Mutating a nanobody against a DUF3224 domain protein

The target is a DUF3224 domain-containing protein from Micromonosporaceae, possibly one domain of a longer chain.

Target sequence: MTERATGTFTTAFEPLTSDDETIGRMRVRKTISGDLTGSGVAEMMSVGTAVEGSAGYVAIDRITGTLGGRQGSFVLQHFGLMARGQGTLTVSVVPDSGTGELTGLTGFFDIVNENGVHTYTFDYELS

Starting nanobody: QVQLVESGGGLVQPGRSLRLSCAASGYSLNPVYMAWYRQAPGKQRELVASIFLRDDIEYADSVKGRFTISRDNGKNTVYLQMNSLKPEDTAVYYCNVISPNYWGQGTQVTVSS

A model of the two together, with the target as the first chain:
Amino acid sequence: MTERATGTFTTAFEPLTSDDETIGRMRVRKTISGDLTGSGVAEMMSVGTAVEGSAGYVAIDRITGTLGGRQGSFVLQHFGLMARGQGTLTVSVVPDSGTGELTGLTGFFDIVNENGVHTYTFDYELS
Amino acid sequence: QVQLVESGGGLVQPGRSLRLSCAASGYSLNPVYMAWYRQAPGKQRELVASIFLRDDIEYADSVKGRFTISRDNGKNTVYLQMNSLKPEDTAVYYCNVISPNYWGQGTQVTVSS
């Protein structure tokens, strides 16, 4: 049975150096509120292009906190593309990354950014 | 050589406005991240405002509602509109872009009554 968590989060970006200056590296720290409450730390790599609005990023994002009253940690994988201003984003739980009461967690995050507010919907299952 | 040049800083009275500009030259890629940071004497550098990709904007809590970040990709320029300035906003303001990753030299903003 799929359960749904909703809420918001804030981010703090920390630029990191890279030997290839065209590849952006950032650490992203999150404070998460709502049905999932806790913190996240992500490592991100990104590239821009010579075409306005075309870019890509990937990230590995470890979340620690409480989901629906269950305490533990898990890892999200981000895969984001933008093609001339049109974006797609897939954010998935890494298989078997759940710990504690979140062991067996699977699911997908949906993120909406509006006016500096990051809203998530997390559709998940515990097996 | 890639250069980021900040401008628009200065000495102003509390309650006034300034508009900072950061112009980039010497590269053809569109940065995925453009940001303003500031550093006051004896403090660590802190994020003021950022844009990730098209519309993922963050502001420090201390500047929300007073500062606005914007970008003009056609001119490789990022702006910071700073309204209702307070003495606490006194700092050197740096612009930063990522992919590619560069920092400007900074511009001084001093808010003094």

The starting design lies across the target's strands and neighboring loops. CDR1 meets the loop around target T49, CDR2 reaches from target F13 toward M82 and N113, and CDR3 sits by target P15 and E21. Residues are numbered sequentially along each chain, not by an antibody scheme. All structures and effects on binding described here come from computation rather than experiment. Each step mutates the template, meaning the best design so far, and is compared with it.

Step 1. Y33T in CDR1 and Y102Q in CDR3 together make the nanobody far less likely to bind, by the model. In the template, Y33 rests against target F13 and M26, while Y102 hydrogen-bonds to target E21. The mutant has no reliable placement, so its contacts cannot be read. Losing aromatic bulk over a hydrophobic patch is a plausible cause, but either mutation could be responsible. Neither is kept.

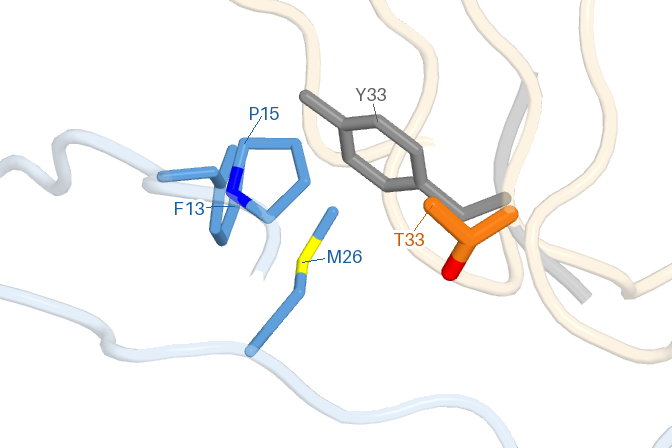
Y33T near target F13, P15 and M26, with the old side chain in gray, the new one in orange and target residues in blue. Here and below, any dashes link polar atoms that lie close in one sampled model; the text goes by what most predictions agree on, which may be fewer bonds.

Step 2. With I98D in CDR3, predicted affinity is about unchanged. Isoleucine touches target P15, G24 and M26; aspartate keeps only M26, and binder F52 loses its own contact with that methionine. That a charged residue can stand in here suggests the isoleucine's hydrophobic packing contributes little overall. The template stays as it is.

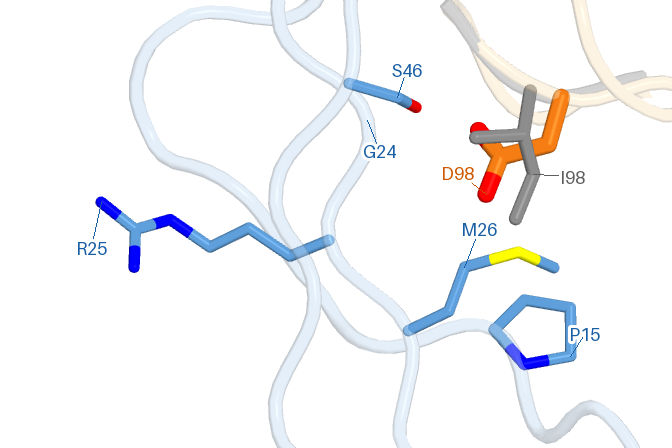
I98D with target P15, G24, R25, M26 and S46.

Step 3. The pair F52V in CDR2 and Y102N in CDR3 ranks lower. F52 spans target F13, M26, M44 and Y57, whereas the smaller valine reaches only F13. N102 gives up the hydrogen bond to target E21, and binder L53 slips off target Y57. Both substitutions shorten a contacting side chain, so the cost cannot be assigned to one. Both are dropped.

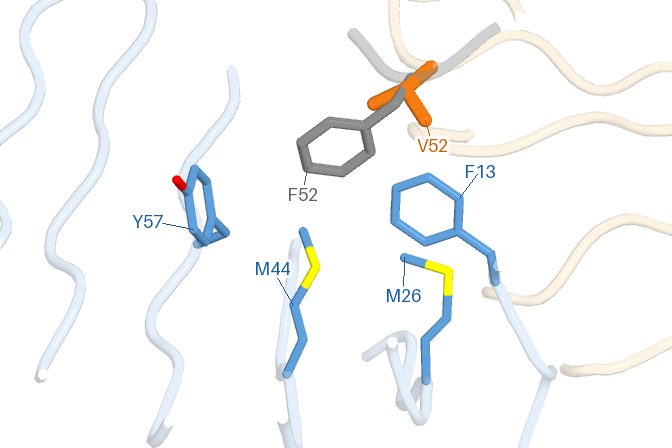
F52V with target F13, M26, M44 and Y57.

Step 4. Y33N, on its own, scores far below the template. The packing of this CDR1 tyrosine on target F13 and M26 gives way to a complex the model cannot place with confidence. Here a change at position 33 alone is enough, which suggests that a short, polar side chain is a poor cover for those nonpolar residues. Y33 stays.

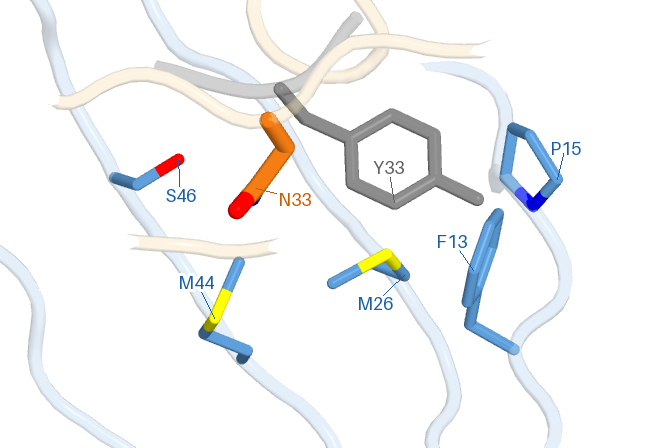
Y33N with target F13, P15, M26, M44 and S46.

Step 5. Combining S28H in CDR1 with E58S in CDR2 leaves the ranking essentially level. Position 28 only grazes target T49 and A50 with either side chain. E58 hydrogen-bonds to target T11 and H118, while serine merely brushes T11. Those bonds appear dispensable, perhaps because water competes well for such polar groups, although compensation by H28 is not excluded. The pair is not adopted.

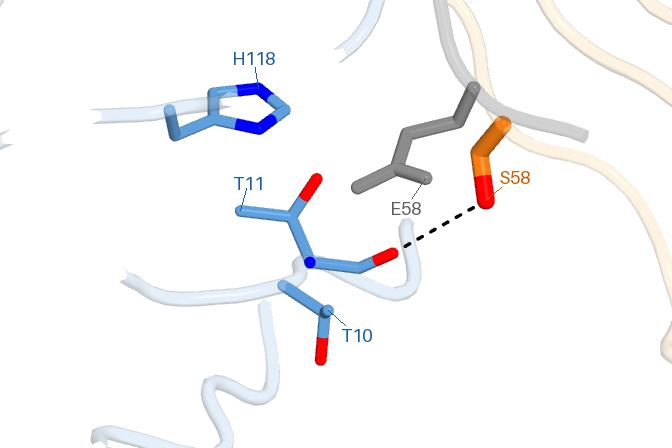
E58S with target T10, T11 and H118.

Step 6. Predicted affinity decreases with L29V in CDR1 plus N96P in CDR3. L29 lies against target T22, T49 and A50, and N96 skims target P15; neither replacement holds a steady contact. CDR1 rearranges, with binder S28 taking over the backbone bond to T49 and binder N30 pairing with target G53 instead. Binder F52 and L53 also leave target Y57. Valine's shorter reach or proline's backbone constraint could be behind this, and both are discarded.

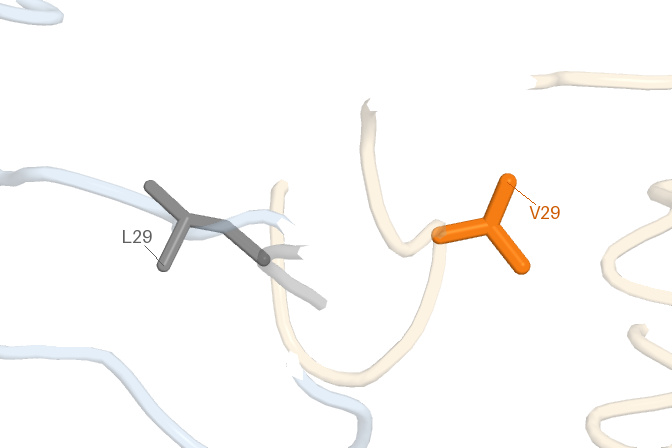
L29V, with the old binder laid onto the new pose and no target residue close enough to be drawn.

Step 7. N96D in CDR3 scores about the same as the template. The faint contact with target P15 disappears, as do hydrogen bonds from binder E58 to target H118 and from binder S99 to the backbone of target T22 and G48. These interactions seem to carry little weight in this design. N96 is retained.

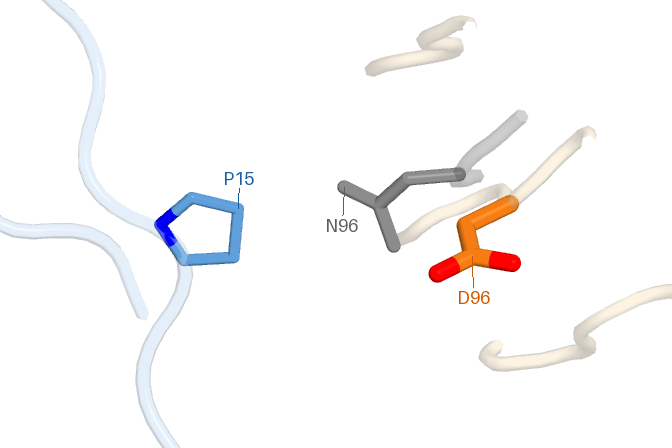
N96D beside target P15.

Step 8. When I98N and P100A enter CDR3 together, predicted affinity increases. Position 98 trades its packing on target P15, G24 and M26 for a backbone-to-backbone hydrogen bond with target R25. Position 100 leaves target E21, settles against P15, L16 and T17, and pairs with the L16 backbone. Unlike proline, alanine has an amide hydrogen to donate and allows more backbone conformations, which may help the loop reseat. Binder S99 loses its bonds to target T22 and G48, while binder L29 and V32 gain packing on target G48 and V47, respectively. The gain belongs to the pair, and this design becomes the template.

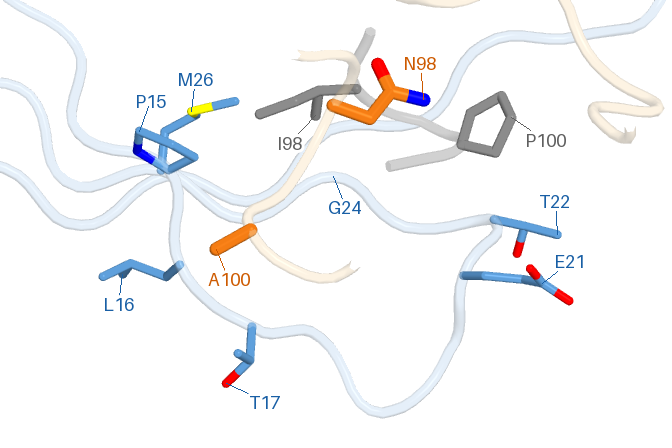
I98N and P100A with target P15, L16, T17, E21, T22, G24 and M26.

Step 9. The CDR1 mutation V32H ranks below the new template. Valine sits on target S46 and V47. Histidine keeps those contacts, extends to G48, and hydrogen-bonds to S46 and the G48 backbone, but over in CDR2, binder D55 and D56 lose contacts with target N113 and H118. A larger, more polar group may be awkward to bury here even when it finds partners. V32 stays.

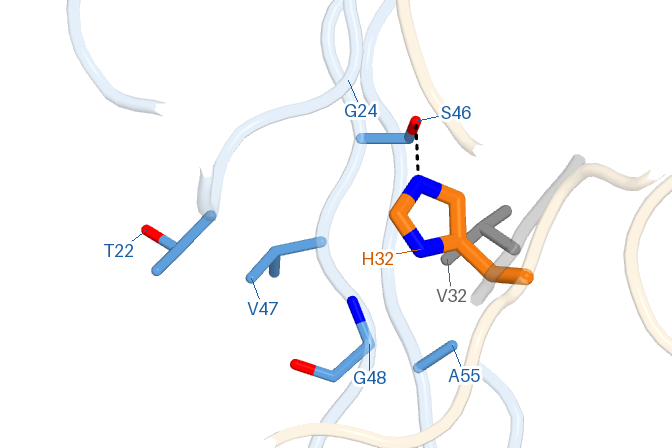
V32H with target T22, G24, S46, V47, G48 and A55.

Step 10. V32N brings a large decrease in predicted affinity. In place of valine's packing on target S46 and V47, asparagine only brushes V47, G48, T49 and A55, and the pose shifts. Binder L29 leaves G48 and T49, and the backbone bond to T49 again passes from binder N30 to S28. Taken with the histidine, this suggests that a compact nonpolar residue helps hold CDR1 in register. The template is unchanged.

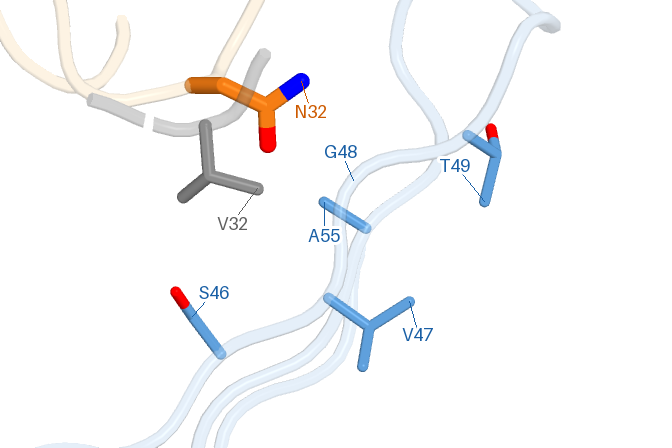
V32N with target S46, V47, G48, T49 and A55.

Step 11. R54L in CDR2 is more likely to bind, by the model. Arginine lies against target M82 and G85 and hydrogen-bonds to the G85 backbone. Leucine gives up G85, keeps M82 and adds target G53. A methionine and a glycine offer no charge to balance an arginine, so a smaller hydrophobic side chain plausibly suits this spot better despite the lost bond. L54 joins the template.

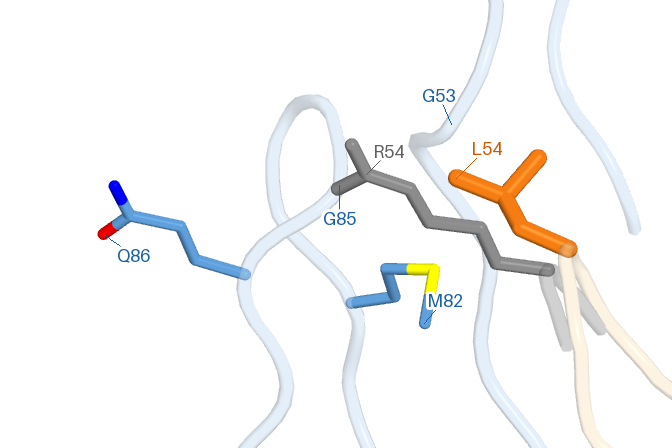
R54L with target G53, M82, G85 and Q86.

Step 12. Lengthening a CDR2 side chain with D56E lowers predicted affinity. In the current template, D56 both touches and hydrogen-bonds to target H118; glutamate bonds to target N113 instead. Binder E58 gains a bond to target T11 but loses packing on T10, and framework L47 comes off target A12. The charge is the same, so reach and geometry are the likely issue. D56 is kept.

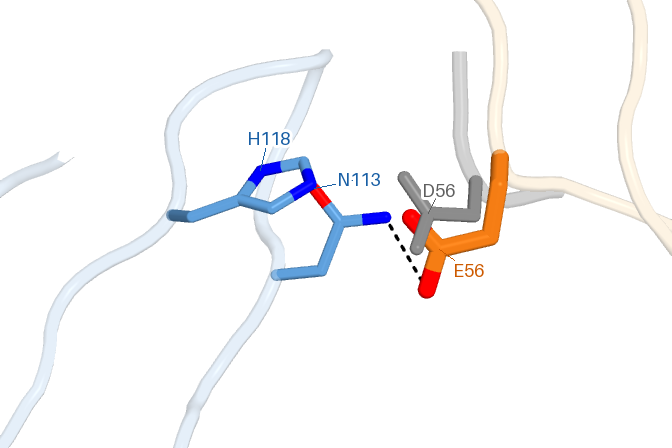
D56E with target N113 and H118.

Step 13. F52L in CDR2 scores below the template. Phenylalanine packs against target F13, M44 and Y57, while leucine makes only glancing contact with F13 and M44. As with valine earlier, an aliphatic side chain fails to span the patch, and this time no second mutation clouds the comparison. The broad aromatic ring seems to matter beyond hydrophobicity alone, and it stays.

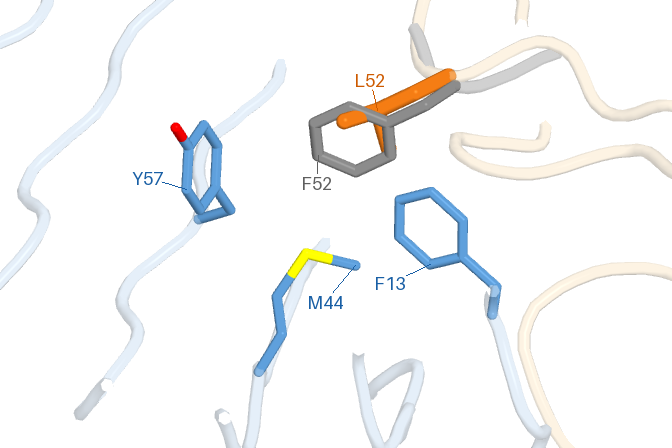
F52L with target F13, M44 and Y57.

Step 14. With L53W in CDR2, the design ranks far lower. Leucine contacts target Y57 and M82; tryptophan keeps both and spreads onto A55, G56, G80 and L81. Meanwhile, binder L54 loses target G53, and binder N30 loses its bond to the backbone of target A50. The bulky ring may displace its neighbors, though the contacts alone do not explain so large a drop. The mutation is set aside.

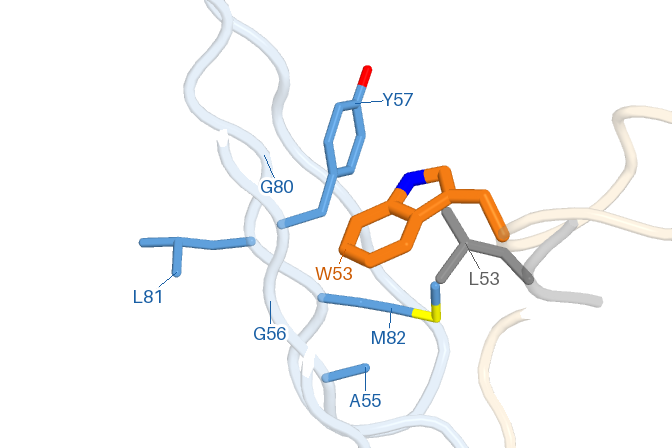
L53W with target A55, G56, Y57, G80, L81 and M82.

Step 15. L53D in CDR2, made with N96Y in CDR3, is less likely to bind, by the model. The nanobody adopts a different pose, in which D53 has left target Y57 and M82 and only grazes N113. Y96 touches target P15, as N96 does in the template. A carboxylate is a poor match for leucine's hydrophobic site, making it the likelier cause, but the tyrosine could contribute. Neither carries forward.

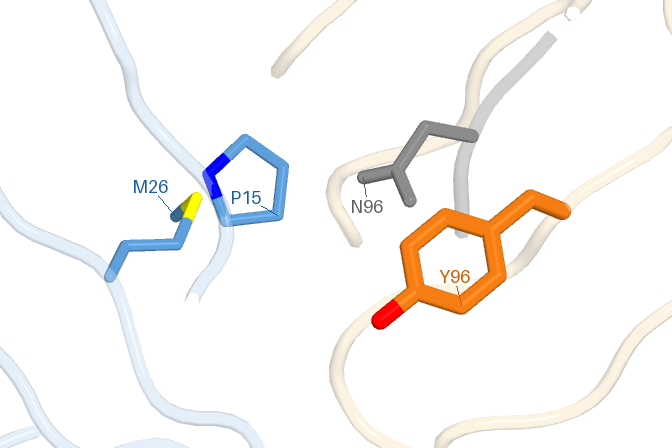
N96Y with target P15 and M26.

Step 16. Together, L29N in CDR1 and A100E in CDR3 decrease predicted affinity. N29 stays on target G48 and T49 and adds hydrogen bonds to the G48 and A50 backbone, but loses leucine's contact with T22. E100 preserves the backbone pairing with target L16 while losing T17, and binder N101 leaves target S18. The new bonds may not repay the cost of burying more polar groups, though the two effects cannot be separated. L29 and A100 remain.

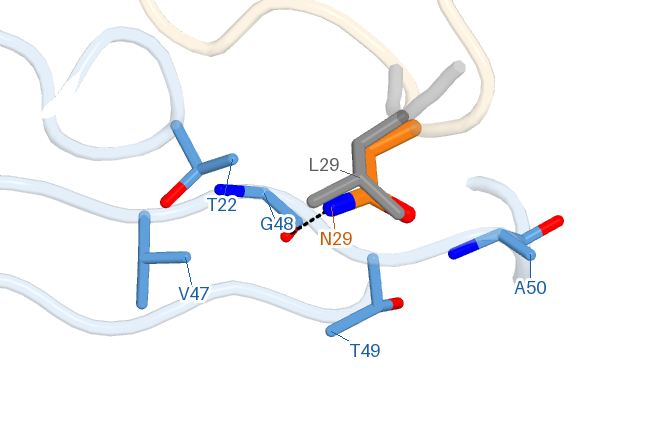
L29N with target T22, V47, G48, T49 and A50.

Step 17. The combination of D56N in CDR2 and S99G in CDR3 ranks lower. N56 loses target H118 and rests against N113, echoing the switch seen with glutamate. Glycine, like serine, makes only light contact around target P15 and M26, but neighboring binder N98 loses its backbone bond to target R25. Removing the charge at 56, loosening CDR3, or both could account for the result. The template stands.

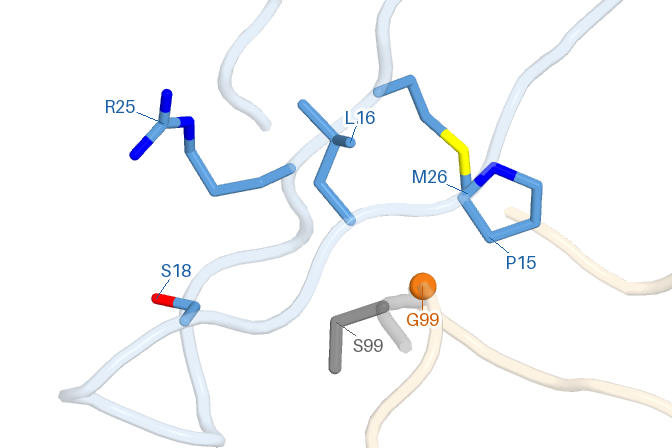
S99G with target P15, L16, S18, R25 and M26.

Step 18. Y33M in CDR1 increases predicted affinity. Methionine packs on target F13 and M26, the same partners tyrosine has, so the contacts do not explain the gain. Its flexible, nonpolar chain may simply fit more closely. Set beside threonine and asparagine, it suggests that this position needs length and hydrophobic surface, but not necessarily a ring. M33 is kept.

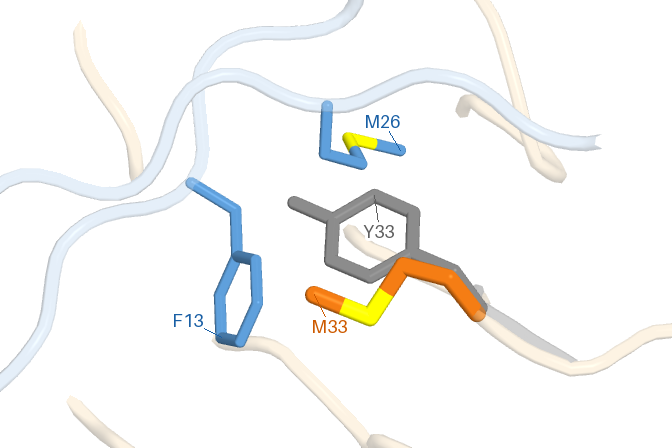
Y33M with target F13 and M26.

The best design overall carries Y33M, R54L, I98N and P100A. It ranks far above the starting nanobody, and its interface is predicted with confidence.

Final sequence: QVQLVESGGGLVQPGRSLRLSCAASGYSLNPVMMAWYRQAPGKQRELVASIFLLDDIEYADSVKGRFTISRDNGKNTVYLQMNSLKPEDTAVYYCNVNSANYWGQGTQVTVSS

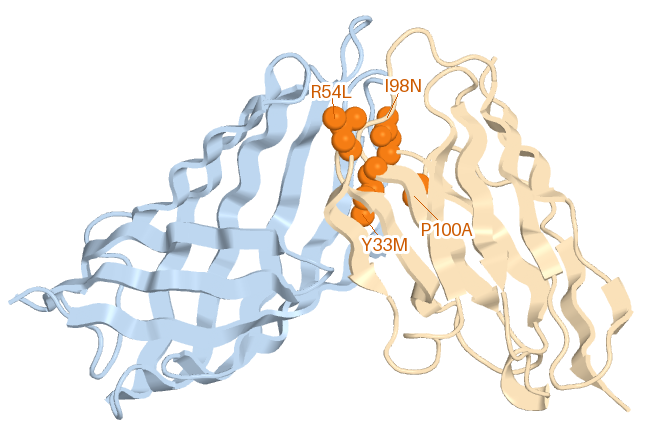
The whole final complex, with the target in pale blue, the binder in pale orange and side chains that differ from the start as orange spheres.

Against this target, the predictions favor well-fitted hydrophobic cover of F13, M26, M44, Y57 and M82. On the binder, that means a long nonpolar residue at 33, with methionine the best tried, phenylalanine at 52, and leucines at 53 and 54. In CDR1, compact V32 suits target S46 and V47, alongside L29 and the backbone bond from N30 to target T49. In CDR3, the model favors N98 and A100 together, pairing with the backbone of target R25 and L16. At 56 it favors aspartate, facing target H118, while the hydrogen bonds of binder E58 appear less important.

The predictions argue against short polar residues at 33, polar replacements at 32, smaller aliphatic residues at 52, tryptophan and probably aspartate at 53, and glutamate at 56. Extra contacts or hydrogen bonds at one position are not favored when the surrounding residues lose their fit.